Scientist: The target is a 2Fe-2S ferredoxin-type domain-containing protein from the Bacteroidota/Chlorobiota group, with this sequence: MSRLVKVKLYGENYTIEVESDESILQAAFRAGLDPPFSCQVGVCGSCMAKLESGQVVMDERDALTDEEIDNGFILTCQSHPITDDCYVNYDF

The starting minibinder is: SLLERIVRRHLRMFAREYGVEDDSYVEWWMRMLAEKQLRVLRKKFRLSEEELERIVNEVMMEHMKHLYKHYLAHKREEAAQQ

Colleague: All the structures and outcomes here are computed predictions, not laboratory measurements.

Scientist: What does Y25F, in the binder's second helix, do?

Colleague: It ranks far worse than the start, our reference, and the model cannot place it reliably. Only a hydroxyl is removed, and Y25 has no consistent contact with the target here, so the contacts don't explain the loss.

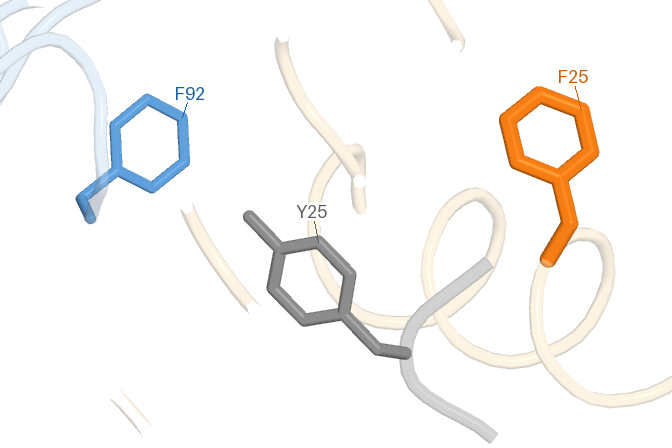
Y25F overlaid on the earlier design's pose near target F92, with the old side chain gray, the new one orange and target residues blue. These views use one predicted model apiece and draw its polar contacts as dashes; only those that persist from model to model count as bonds in the text.

Scientist: How about R39N and K43R in helix 2, with H66D in helix 3?

Colleague: That is a poorer predicted binder, with an uncertain pose. In the reference, R39 hydrogen-bonds to the backbone of target D62 and A63, K43 grazes D62, and H66 bonds to target Y10. Asparagine may be too short, or aspartate unwelcome on this acidic target, but the edits can't be separated.

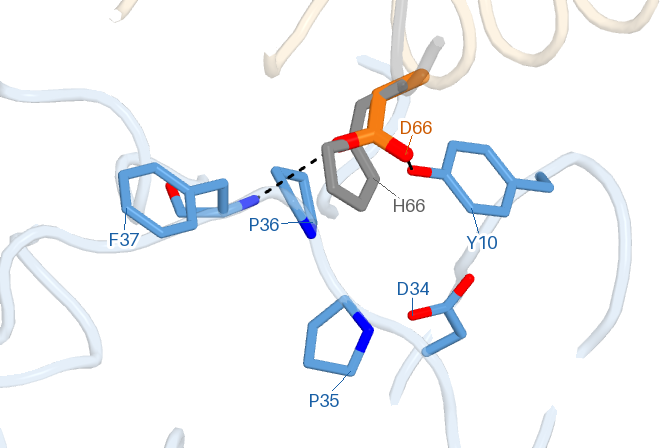
H66D beside target Y10, D34 and P36.

Scientist: And W29R, in helix 2?

Colleague: The modelled interaction gets stronger, and this becomes the reference. Tryptophan simply lies against F92, the target's last residue. Arginine keeps that contact and adds hydrogen bonds to the backbone of target Y90 and F92. Its long stem and polar tip probably suit a spot offering both a ring and backbone oxygens.

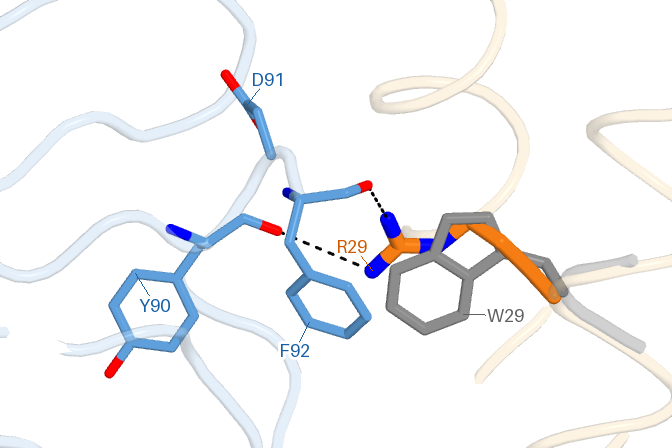
W29R beside target Y90, D91 and F92.

Scientist: What about V59N, H66I and H70Y, all in helix 3?

Colleague: The ranking is about level, so the reference stays. N59 gains contact with target C39. I66 and Y70 still touch target P36 and Y10 respectively, but the histidines' hydrogen bonds to Y10 and D91 go. Those bonds may be dispensable, or offset by new ones, such as binder Y25's to the target F92 backbone.

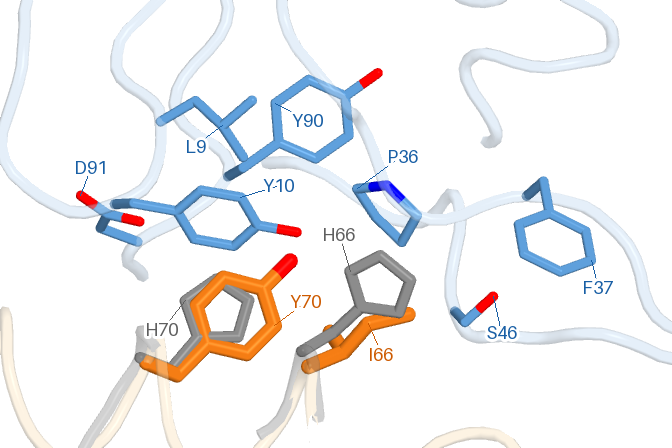
H70Y and H66I near target Y10, P36, Y90 and D91.

Scientist: Next come K36N in helix 2, and E62S and H63Y in helix 3.

Colleague: A predicted gain, and all three carry forward. N36 keeps lysine's bond to the target A63 backbone and replaces its salt bridge to target E68 with a hydrogen bond. S62 drops a bond to target S38, while Y63 rests on target P36 as histidine does. Binder Y25 and Q37 gain bonds to the backbone of target F92 and G45. The fit may improve overall, but no single edit earns the credit.

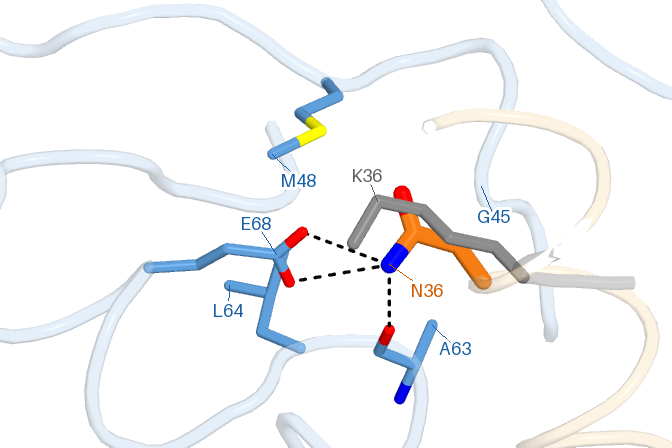
K36N near target M48, A63 and E68.

Scientist: What happens with R29A, R39Q and Y63E?

Colleague: The design is predicted to bind far more weakly, and its placement is unreliable. It gives up the arginines that bond to the backbone of target Y90, F92 and A63, and the ring against target P36. Shedding positive charge while adding an acid plausibly hurts too.

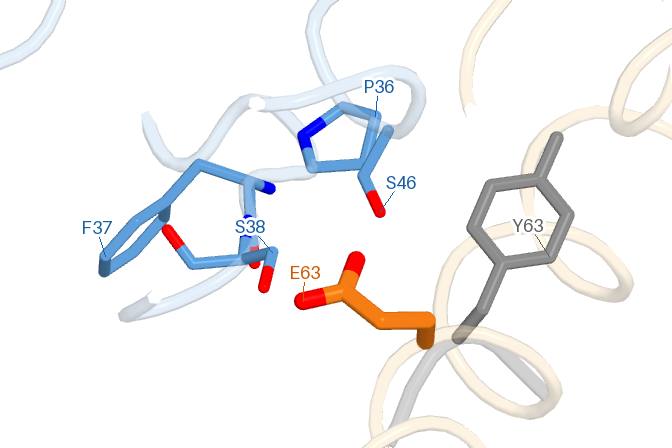
Y63E overlaid on the earlier design's pose near target P36, F37 and S38.

Scientist: And Y25D, R29K and N36E together?

Colleague: They bring a large predicted loss. D25 loses tyrosine's bond to target F92. K29 still bonds to that backbone, but loses arginine's packing and its bond to target Y90. E36 puts a negative charge beside target E68, where asparagine makes a hydrogen bond. Any of these could contribute.

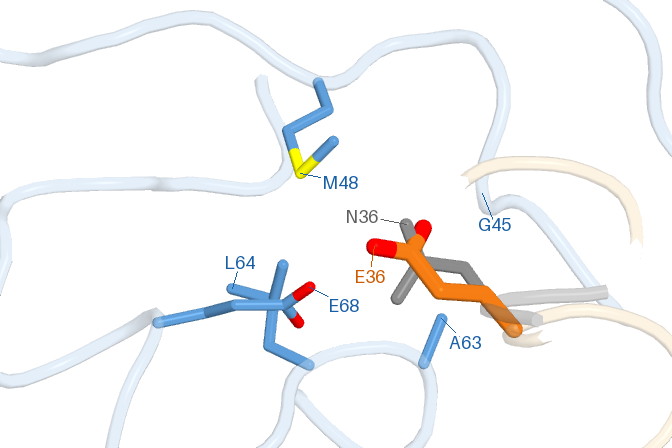
N36E near target M48, A63 and E68.

Scientist: How do V40S, K44E and H66Q fare?

Colleague: They rank worse. In helix 2, valine covers target V43, D62 and A63, whereas the smaller serine reaches only A63. E44 exchanges salt bridges with target E60 and D62 for likely repulsion from D62. Q66 swaps its bond to target Y10 for one to the F37 backbone. The charge reversal is a plausible culprit, though it isn't isolated.

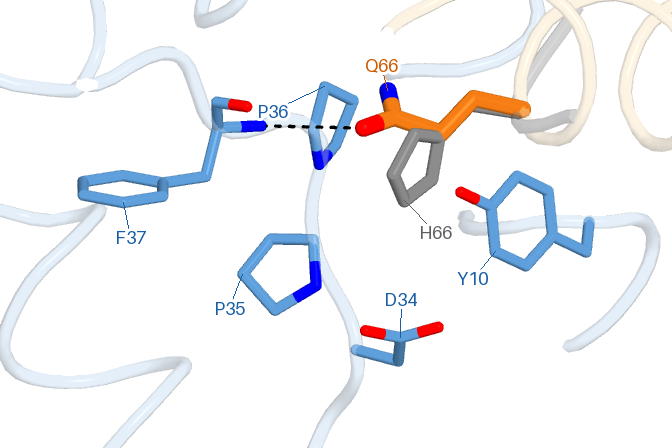
H66Q near target Y10, P36 and F37.

Scientist: What of N36R, Q37M and H70K?

Colleague: That is a much poorer predicted binder, although R36 forms a salt bridge with target E68. M37 touches target C44 but cannot make glutamine's bond to G45. K70 loses histidine's contacts with target D91, and binder Y25 and R29 lose bonds to target F92 and Y90. The new salt bridge apparently cannot compensate.

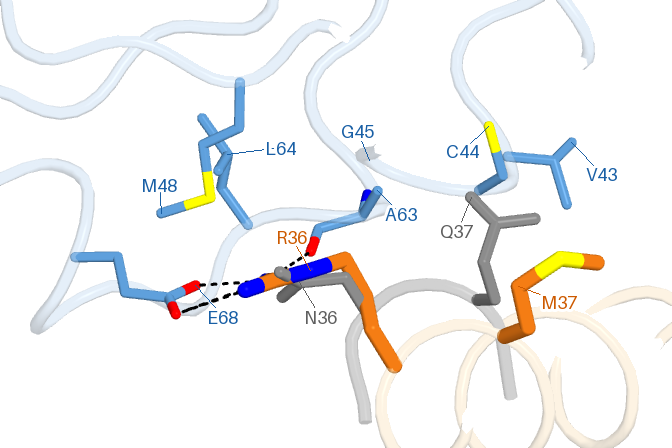
N36R and Q37M near target C44, G45, A63 and E68.

Scientist: And K44R alone?

Colleague: Predicted binding is essentially unchanged, and the reference keeps lysine. Arginine retains the salt bridges to target E60 and D62 and adds a bond to the V41 backbone, while binder N36 loses its hydrogen bonds. Either positive side chain seems to suit this acidic patch.

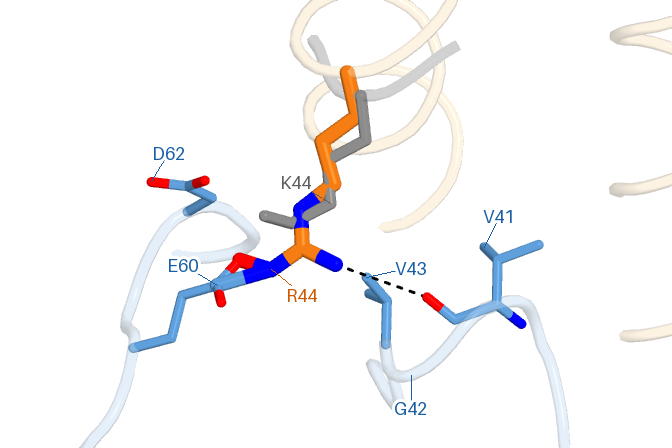
K44R near target V41, E60 and D62.

Scientist: Suppose K44R comes with N36D and K43R?

Colleague: The modelled interaction gets much weaker. Both arginines keep the lysines' salt bridges, but D36 loses asparagine's bonds to target A63 and E68 and sits near E68's like charge. Since K44R alone is neutral, I suspect the aspartate, though K43R isn't cleared.

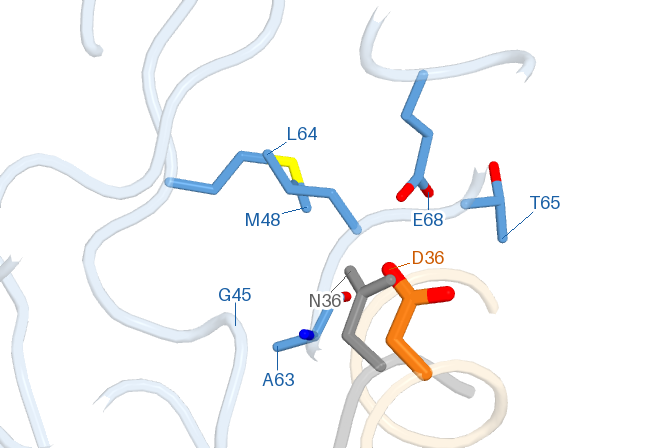
N36D near target A63 and E68.

Scientist: What does Y25W do?

Colleague: It ranks far worse. Tryptophan only brushes target F92, without tyrosine's backbone bond, and binder R29 and N36 lose hydrogen bonds too. With phenylalanine also losing heavily, an aromatic ring alone seems insufficient. Tyrosine's hydroxyl and shape probably matter.

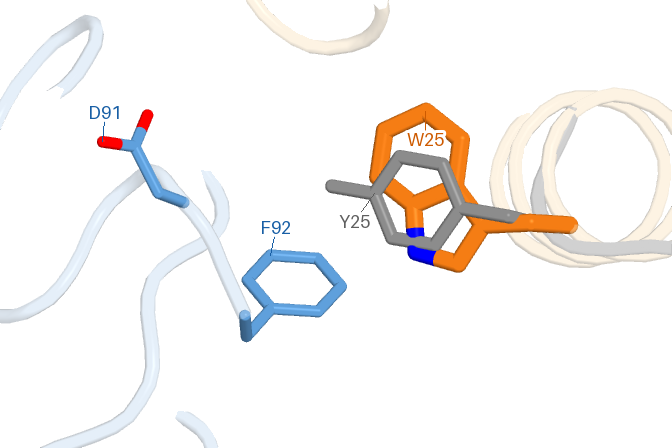
Y25W beside target D91 and F92.

Scientist: How about M32V, R39Q and H66K?

Colleague: The predicted loss is large. In helix 2, methionine spans target M48 and F92, while the shorter valine reaches only M48. Q39 moves its backbone bonding from target A63 to D62 and L64. K66 trades its bond to target Y10 for a D34 salt bridge and a P35 backbone bond. Those additions may not make up for the lost hydrophobic contact or arginine's charge.

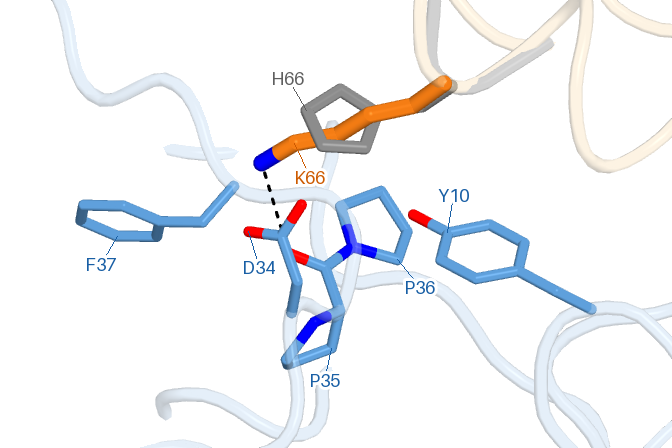
H66K near target Y10, D34, P35 and P36.

Scientist: Then V40H, V59E and H70L?

Colleague: This is a better predicted binder and the new reference. H40 keeps valine's contacts with target V43 and A63. Where V59 only skims the target, E59 hydrogen-bonds to S38 and the backbone of C39 and Q40, whose amides can suit a carboxylate. L70 gives up histidine's hydrogen bonds but still lies against target Y10 and D91. This trial can't apportion the gain.

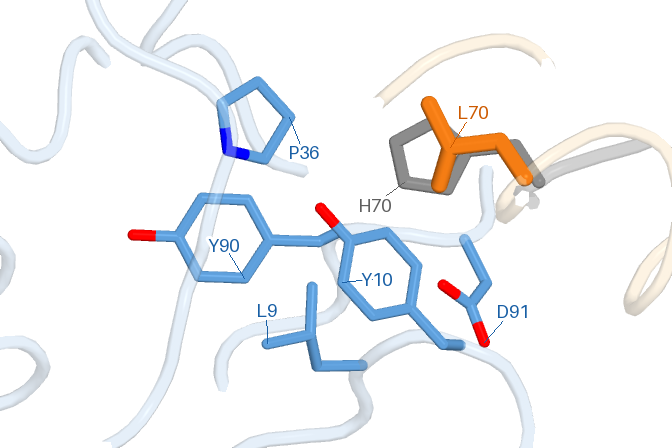
H70L near target Y10, Y90 and D91.

Scientist: What comes of R29F, E59Y and K69R?

Colleague: Much weaker predicted binding. F29 touches target F92 but cannot donate arginine's hydrogen bond, and binder Y25 loses its bond there too. Y59 replaces glutamate's bonds with packing against target S38 and C44. In helix 3, R69 keeps lysine's contacts with target Y10 and D34. Position 29 is a reasonable suspect, since arginine also beats tryptophan there.

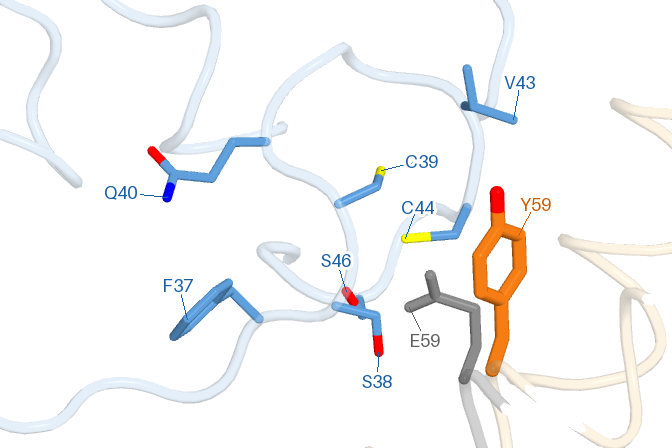
E59Y near target S38, C39, Q40 and C44.

Scientist: And Y25V, E59Q and H66L?

Colleague: The design ranks far below the reference. V25 no longer holds target F92, and binder R29's bond shifts from F92 to Y90. Q59 bonds only through its own backbone, to target S38, and L66 keeps target P36 but loses Y10 and D34. Losing Y25 could be enough, judging by the single edits there.

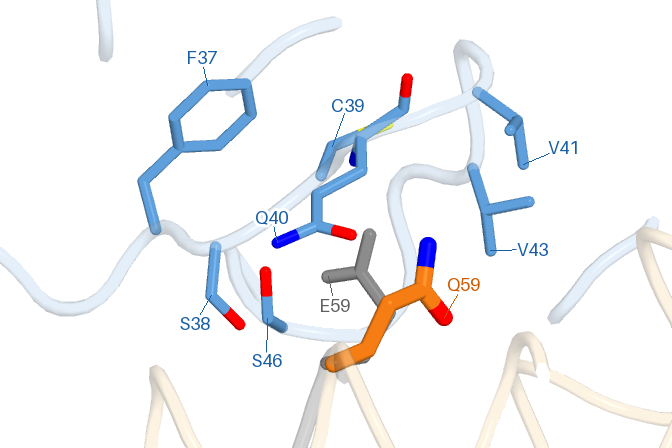
E59Q near target S38, C39 and Q40.

Scientist: What about E58D, A73L and E77T, along helix 3?

Colleague: The modelled interaction weakens greatly. The shorter D58 loses glutamate's hydrogen bond to target Q40. T77 escapes the like charge of target D91 but forfeits a salt bridge with K8. L73 extends alanine's contact with target Y10 to G11 and D91, which could mean crowding. Their shares remain unknown.

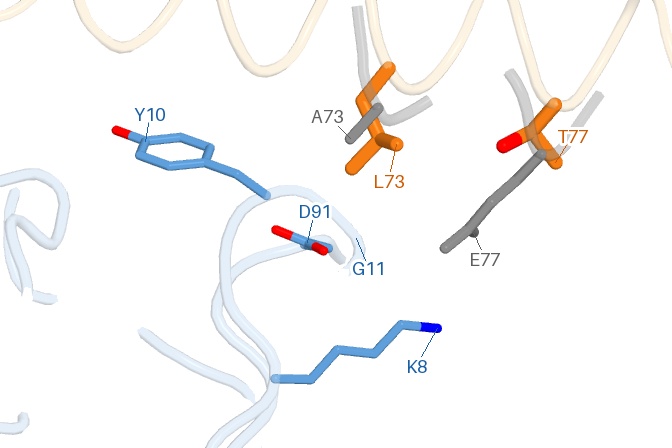
A73L and E77T near target K8, Y10, G11 and D91.

Scientist: And E59V by itself?

Colleague: It makes no real difference to the ranking, so E59 stays. Valine touches target S38 without any of glutamate's hydrogen bonds, while binder H40 gains a bond to the target V43 backbone. Glutamate's bonds thus seem dispensable, suggesting that the earlier gain owes more to V40H, H70L or both.

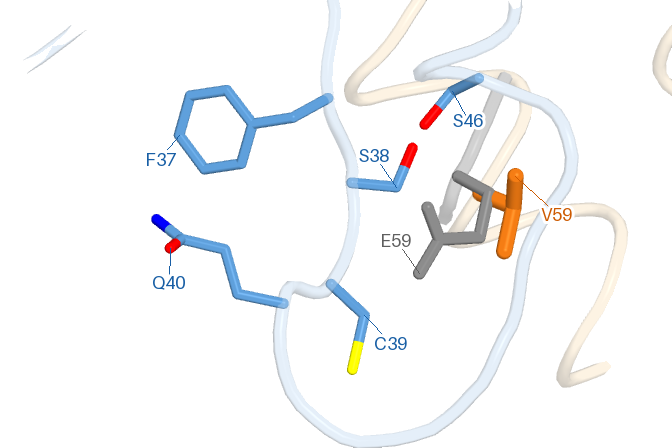
E59V near target S38, C39 and Q40.

Scientist: Which design is best overall?

Colleague: The one carrying W29R, K36N, V40H, V59E, E62S, H63Y and H70L. It ranks far better than the start, with a confidently predicted interface: SLLERIVRRHLRMFAREYGVEDDSYVEWRMRMLAENQLRHLRKKFRLSEEELERIVNEEMMSYMKHLYKLYLAHKREEAAQQ

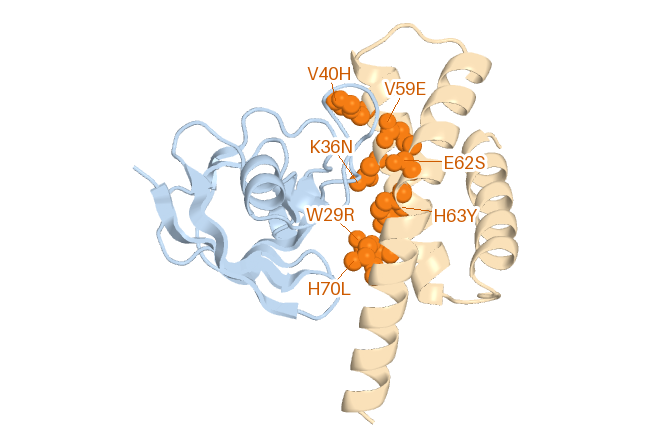
The final complex, with the target pale blue, the binder pale orange and side chains that differ from the start as orange spheres.

Scientist: So what does this target want from a binder?

Colleague: The clearest predicted preferences lie around target F92: tyrosine at binder position 25 and arginine at 29, both bonding to its backbone, with W28 and M32 supplying hydrophobic contact. Facing the acidic stretch from target E60 to E68, the predictions favor R39, lysine or arginine at 44, and neutral asparagine at 36, with H40 covering target V43 and A63.

In helix 3, the best design sets binder Y63 and H66 against target P36, and K69, L70 and A73 around target Y10. Binder E58 bonds to target Q40, and binder K69 and E77 pair with target D34 and K8. Position 59 accepts glutamate or valine.

The predictions argue against replacing Y25 and, less directly, against acids at 36 or 44 and shorter side chains at 29, 32 or 39. Apart from 25, 29, 44 and 59, positions change only in combination, so those preferences are tentative, and extra hydrogen bonds or salt bridges don't guarantee a predicted gain.